# A nanobody against a DinB family protein

Target, a DinB family protein from Verrucomicrobiota: MIAHSVRDNLAAIEQGLDLLTDISPAHYVQRAPLCFNSTAGGHLRHVIEHYLSFLQGLQTGEVDYEARSRDPLIESDPDYAAGQLEIIKRRLAAFAEANADRPLRVRVETAPSGAVAPWSASTALRELEFLLSHTVHHYALVAVVCRLAGQAVPPDFGMAPSTLRYLKTQTAACAR

Starting nanobody: EVQLVESGGGLVQAGGSLRLSCVASGITISGDHLAWYRQPPGNERDWVATIYDDRTFYADSVKGRFTVSRDNAKNTLYLQMNSLEPEDTATYYCWDKENFIWGQGTLVTVSS

Predicted structure:
Amino acid sequence: MIAHSVRDNLAAIEQGLDLLTDISPAHYVQRAPLCFNSTAGGHLRHVIEHYLSFLQGLQTGEVDYEARSRDPLIESDPDYAAGQLEIIKRRLAAFAEANADRPLRVRVETAPSGAVAPWSASTALRELEFLLSHTVHHYALVAVVCRLAGQAVPPDFGMAPSTLRYLKTQTAACAR
Amino acid sequence: EVQLVESGGGLVQAGGSLRLSCVASGITISGDHLAWYRQPPGNERDWVATIYDDRTFYADSVKGRFTVSRDNAKNTLYLQMNSLEPEDTATYYCWDKENFIWGQGTLVTVSS
């Protein structure tokens, strides 16, 4: 179970690395009025900072996704962002199966009124499932932002790994 | 034991200079993404500077005044702080982002 979730998150990280290799610095920070004035850099920072919060929180058992980003370079510099994904990739690749059901307390961004968000019970496996879904969501928006700016993006960018596996099975069945 | 130990903090007058050191033991920091953060009294921890490979990066508030560097032979990260202002008063932390290890912090107080 945990090995499958780790593999899917690593595949998502590789998609991000490939994008960051190809994206121009200008397109990375270009605002998209049709997409709430967001940038590819802003979406990548959300993805990267969530993974970093998870990895940091594994040390304490408390993952706080409400923690504000303190590293604006992730949003503005695609080569720097790629370096952050490489750190995340190395740490997730070393993630032991023994940690699959490790209990965690998590805090998400659910307090728009300024009140402190409550802690929720979770596990490392559950958080990896959340992180994958959260990443795929932001990647879909990155694909939109990039295409509006004229930046080439692979047609399958932002597809969930389970969707990509389904499509491969469908193709293999047809090729028989 | 793996740890990062900061030193070089203290009281300094505005316009003065300090050099902070962060000595690593139990790990080699060569090639790691290393950063300085600071926490002003009663505030959140703020990013100050990052070094990885041969590239350095600075927050706008310290650009041109602070210089991050490392000495791989001494396994040490440095922060040279010049033209210090009262707003620079904070506890300064080093962070090895690769290993997710923070130092204990060193207090810098800049008096007017």

The site is mostly helical. The target offers nonpolar surface at L52, L55, P72, L73, Y80 and I87, glutamines at 56, 59 and 84, basic R90 and R91, and loops carrying S69, R70, D71 and D77. Numbering runs sequentially along each chain, not by an antibody scheme, and residues are the nanobody's unless marked as the target's.

All structures and outcomes here are predictions, with no affinity measurements behind them. Each mutant is built on, and compared with, the best design so far: the incumbent.

## CDR2 and its CDR3 neighbours

Q: Y52 and F57 lie against target Y80, with Y52 also hydrogen-bonding to the backbone of target D79 and F57 reaching target L73. N99 grazes target Q59 and R91. Does Y52→S/F57→L/N99→S cost us anything in binding?

A: Yes, a great deal of predicted binding is lost. No reliable pose emerges. Removing both rings probably leaves target Y80 poorly covered.

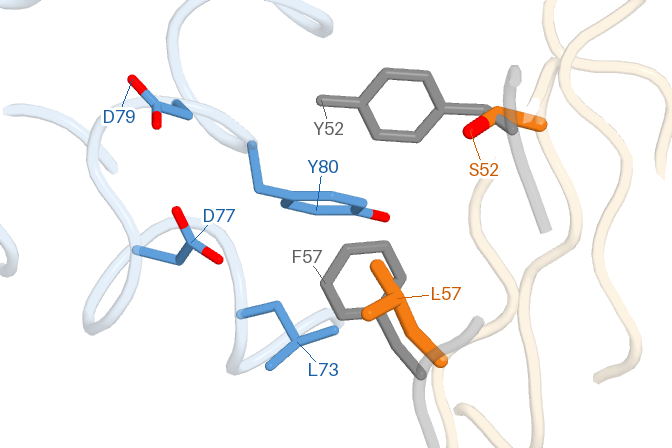
F57→L and Y52→S near target L73, D77, D79 and Y80, with old side chains gray, new ones orange and target residues blue. Throughout, dashed lines are the polar contacts of just the one model drawn; the text counts only contacts that most of the models share.

Q: R55 forms a salt bridge with target D77, and E98 with target R90. F100 nestles among target L52, L55, Q56, I87 and R91. Is R55→L/E98→G/F100→Y an upgrade or a downgrade?

A: A steep predicted downgrade, with no trustworthy placement. Giving up both charge pairs is a plausible cause.

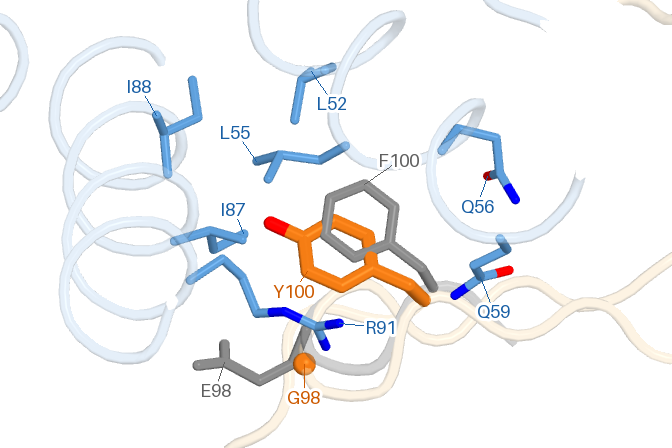
F100→Y and E98→G, overlaid on the incumbent's pose, near target L55, Q56, I87 and R91.

Q: K97, in CDR3, pairs with target D71 and hydrogen-bonds to target Q84. Would Y52→H/F57→R/K97→Q, which also replaces the rings on target Y80, hurt how this binder sticks?

A: Yes, it's predicted to hurt badly, and the pose is uncertain. Glutamine cannot keep lysine's salt bridge, but any of the swaps could be responsible.

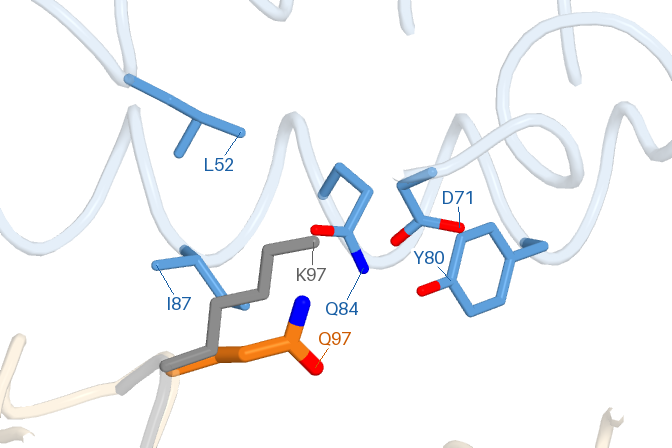
K97→Q, overlaid on the incumbent's pose, near target D71, Y80 and Q84.

Q: Is binding lost with R55→H/N99→K/F100→V, which alters the partner of target D77, a peripheral asparagine and the ring beside target L55?

A: Yes, predicted binding declines sharply, leaving no dependable model. Histidine is mostly neutral, and valine may be too short for the hollow F100 fills.

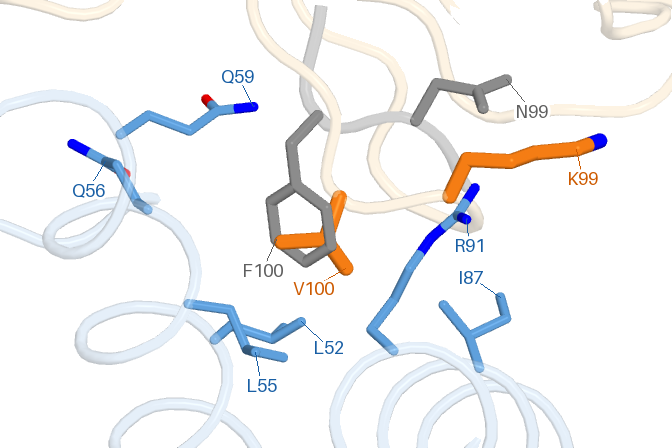
F100→V and N99→K near target L55, Q56, Q59 and R91.

Q: T50 rests on target Y80, R55 pairs with target D77, and N99 hardly engages. Judge T50→W/R55→N/N99→E: does binding drop?

A: Yes, it drops in the prediction, though less steeply than before. The pose is again unresolved. Tryptophan may crowd target Y80, and asparagine supplies no charge.

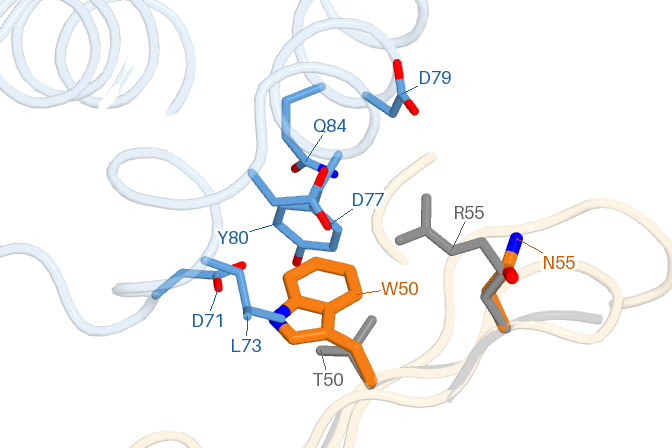
T50→W and R55→N, overlaid on the incumbent's pose, near target L73, D77 and Y80.

## CDR3 and the helices bearing target Q56 and R90

Q: F57 covers target L73 and Y80, N99 sits at the rim, and F100 lies between target L55 and I87. Is binding impaired by F57→R/N99→H/F100→L?

A: Not at all; predicted binding is greatly enhanced, and this becomes the incumbent. R57 keeps contact with target L73 and takes over the bridge to target D77 from R55. L100 touches target L55 and Q56, its backbone bonding to target Q59 and now Q56, while H99 remains peripheral.

Arginine may suit this spot because its stem lies on a leucine while its tip reaches an acid. Yet it also appeared in the unsuccessful Y52→H/F57→R/K97→Q, so context matters and no swap gets sole credit.

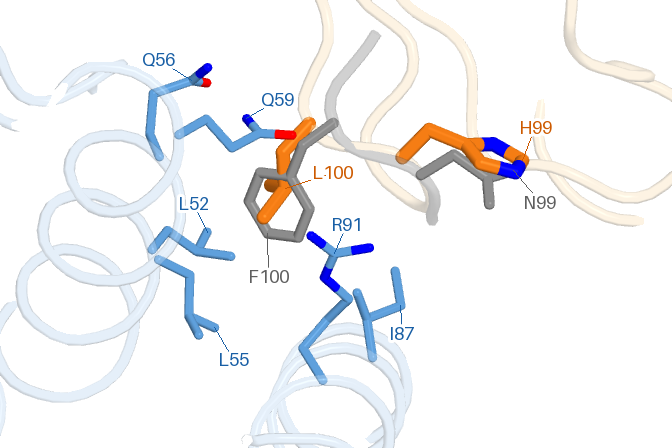
F100→L and N99→H near target L55, Q56, Q59 and R91.

Q: R57, K97 and E98 now pair with target D77, D71 and R90 respectively, and K97 also bonds to target Y80 and Q84. Does R57→I/K97→F/E98→A cost us anything?

A: Yes, the predicted loss is large, with no credible pose. Nonpolar replacements probably leave those target charges without partners.

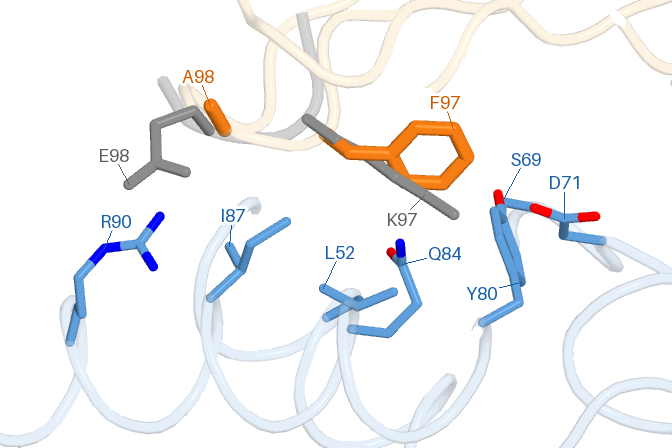
K97→F and E98→A near target D71, Y80, Q84 and R90.

Q: H33, in CDR1, bonds to target Q84 and touches target I87. E98 meets target R90, and L100 meets target L55 and Q56. Is H33→W/E98→R/L100→F an upgrade or a downgrade?

A: A major predicted downgrade, without a settled pose. Phenylalanine fitted in the starting design, so suspicion falls more on tryptophan's bulk or on arginine facing target R90.

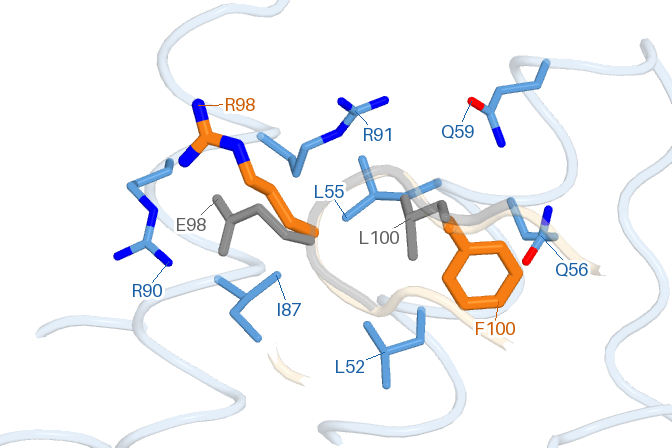
L100→F and E98→R, overlaid on the incumbent's pose, near target L55, Q56 and R90.

Q: T50 now only brushes target L73 and Y80, R57 spans target L73 and D77, and L100 leans on target L55. Would T50→R/R57→W/L100→G hurt?

A: Yes, it's expected to hurt severely, and the complex cannot be modelled with confidence. Likely liabilities include the forfeited salt bridge and glycine's lack of a side chain.

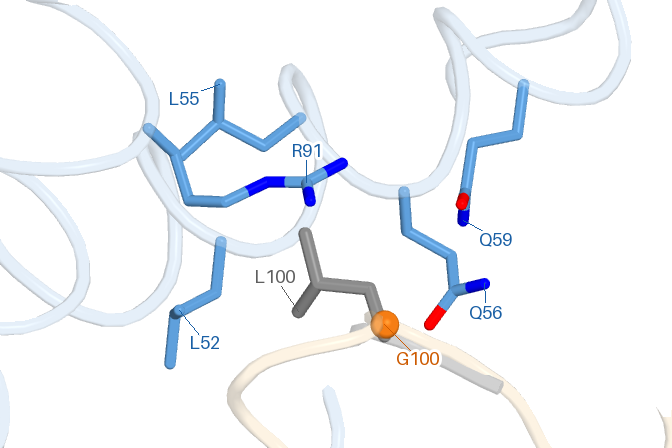
L100→G, overlaid on the incumbent's pose, near target L52, L55, Q56 and Q59.

Q: E98, H99 and L100 run past target R90, R91, Q59 and L55. Is binding lost with E98→H/H99→Q/L100→T?

A: Yes, computed binding falls a long way, and no firm pose remains. Losing the acid and shortening the nonpolar side chain could both contribute.

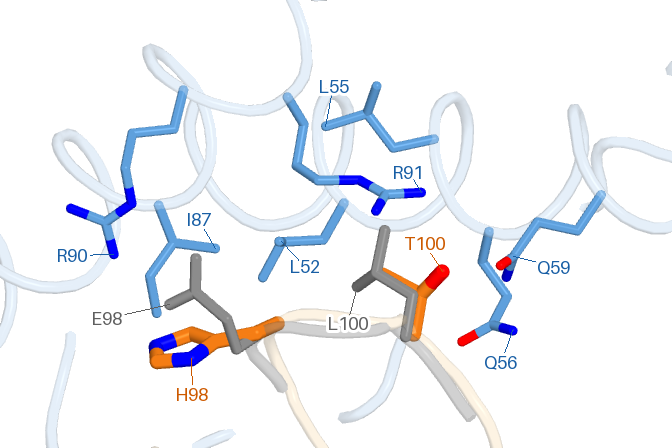
L100→T and E98→H, overlaid on the incumbent's pose, near target L55, Q56 and R90.

## The base of CDR3 and the target's loops

Q: W95 bonds to target Q56 and touches target S69, E98 pairs with target R90, and H99 skims target Q59 and R91. Judge W95→N/E98→D/H99→N: does binding drop?

A: No, predicted binding climbs, by less than the earlier gain, and we carry all three swaps forward. D98 keeps the bridge and adds contact with target I87. N95 has no lasting contact, and N99 stays marginal. H33 settles against target Y80 and T50 against target L73, while H33 and K97 lose their hydrogen bonds to target Q84, as K97 does to target Y80.

The shorter acid may allow a snugger fit, but these mixed changes don't clearly explain the gain.

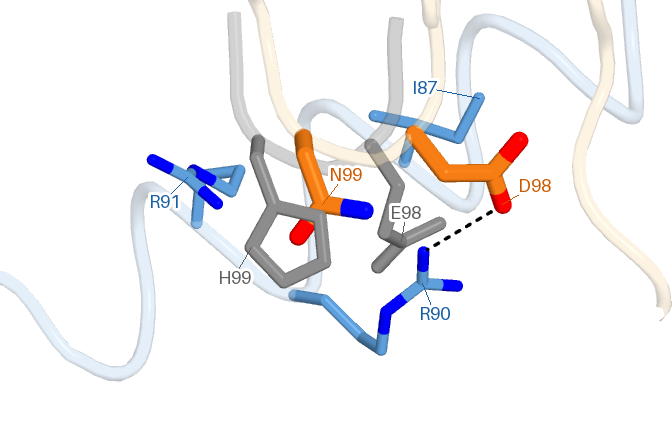
E98→D and H99→N near target I87, R90 and R91.

Q: R57 and K97 hold target D77 and D71, while N95 has no regular partner. Is binding impaired by R57→F/N95→W/K97→S?

A: Yes, heavily impaired in the prediction. F57 still touches target L73, W95 meets target Q56, and S97 bonds to target Q84, but both salt bridges vanish. Framework Y37 shifts its hydrogen bond from the backbone of target R70 to that of target S69. Neutral contacts apparently compensate poorly for the charge pairs.

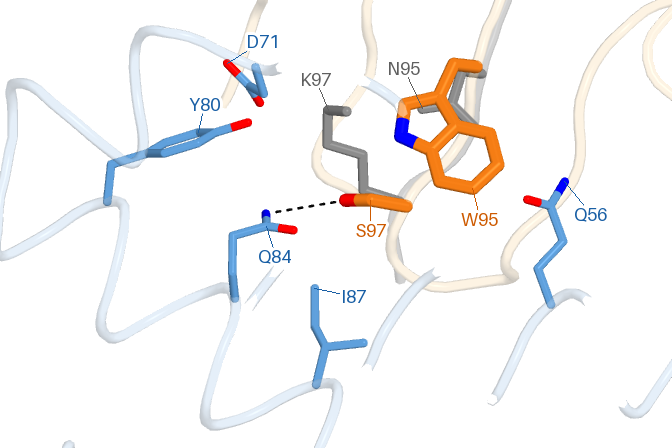
K97→S and N95→W near target Q56, D71 and Q84.

Q: H33 now lies on target Y80. Does H33→I/R57→F/K97→S, again replacing the partners of target D77 and D71, cost us anything?

A: Yes, much predicted binding is lost. I33 keeps target Y80 and F57 keeps target L73, but S97 scarcely reaches target Q84 and I87, and Y37 releases target R70. With that packing preserved, the missing charges look the likelier cause.

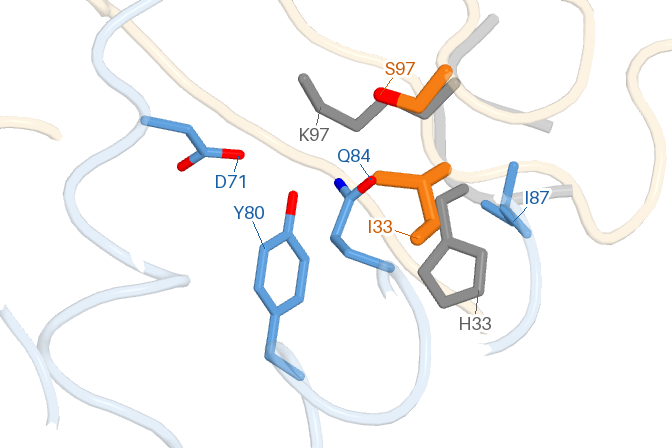
H33→I and K97→S near target D71, Y80, Q84 and I87.

Q: Y52 also rests on target Y80. Is Y52→F/R57→F/K97→S, with the same swaps opposite the target's aspartates, an upgrade or a downgrade?

A: A large predicted downgrade. F52 makes no stable contact, F57 stays on target L73, and S97 bonds to target Q84. Y37 touches target S69 but loses its bond to target R70. Three mutants sharing R57→F/K97→S fare alike, which implicates that pair without separating its members.

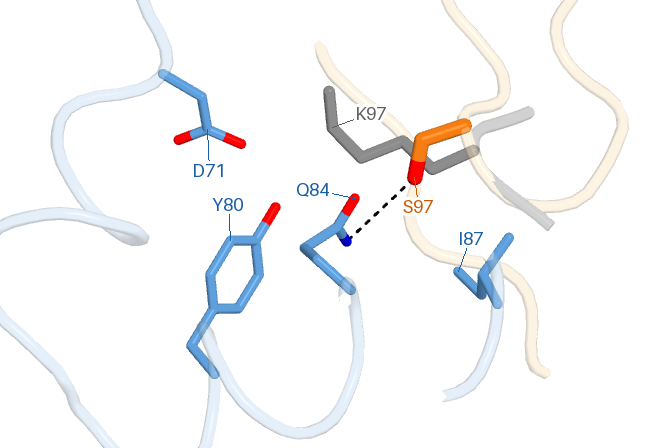
K97→S near target D71, Y80, Q84 and I87.

## Around target Y80 and R90

Q: Y52 contacts target Y80, D98 engages target I87 and R90, and N99 lies at the edge. Would Y52→R/D98→R/N99→Q hurt?

A: Yes, it's predicted to hurt greatly, with no convincing pose. As before, arginine at 98 may repel target R90, and losing the tyrosine could add to the damage.

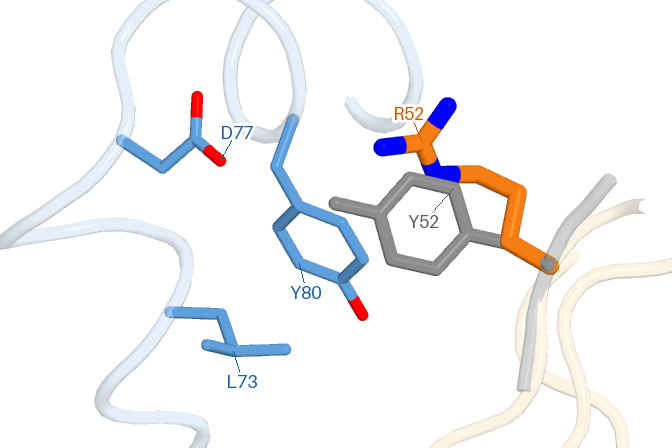
Y52→R, overlaid on the incumbent's pose, near target L73, D77 and Y80.

Q: D98 pairs with target R90, N99 grazes target Q59 and R91, and L100 sits against target L55 and R91. Is binding lost with D98→S/N99→L/L100→V?

A: Yes, predicted binding declines steeply. S98 loses the bridge. V100 touches target L52 and Q56 but lacks leucine's backbone bonds to target Q56 and Q59. L99 gains a backbone bond to target R91, Y37 touches target S69, and H33 trades target Y80 for Q84. These gains probably cannot replace the lost CDR3 anchors.

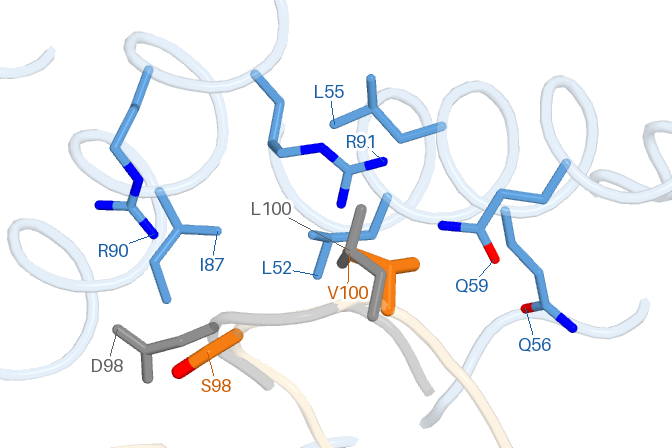
L100→V and D98→S near target L52, L55, Q56 and R90.

## The whole interface

The best design is F57→R/W95→N/E98→D/F100→L, with position 99 back to asparagine. Its interface is confidently modelled, and it is predicted to bind far better than the start.

Final nanobody: EVQLVESGGGLVQAGGSLRLSCVASGITISGDHLAWYRQPPGNERDWVATIYDDRTRYADSVKGRFTVSRDNAKNTLYLQMNSLEPEDTATYYCNDKDNLIWGQGTLVTVSS

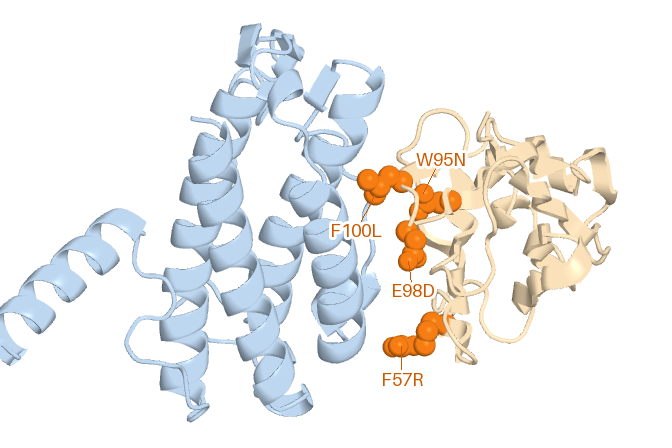
The final complex, with the target pale blue, the nanobody pale orange and side chains that differ from the start as orange spheres.

What does this target want? The predictions favor matched charges: R55 and R57 at target D77, K97 at target D71, and an acid at 98 for target R90, with aspartate in the best design. They favor a sizeable nonpolar residue at 100, here leucine, beside target L55, its backbone bonded to target Q56 and Q59.

H33 and Y52 cover target Y80, and T50 and R57 cover target L73. The framework, never swapped, contributes too: Y37 and E44 hold target R70, W47 lies on target P72 and L73, and W102 meets target Q56 and S69. Positions 95 and 99 need little direct contact.

Because swaps always came in groups, the cautions are inferences. The predictions disfavor neutralizing the charged positions, putting arginine opposite target R90, going smaller than leucine at 100, replacing Y52, or adding bulk at 50.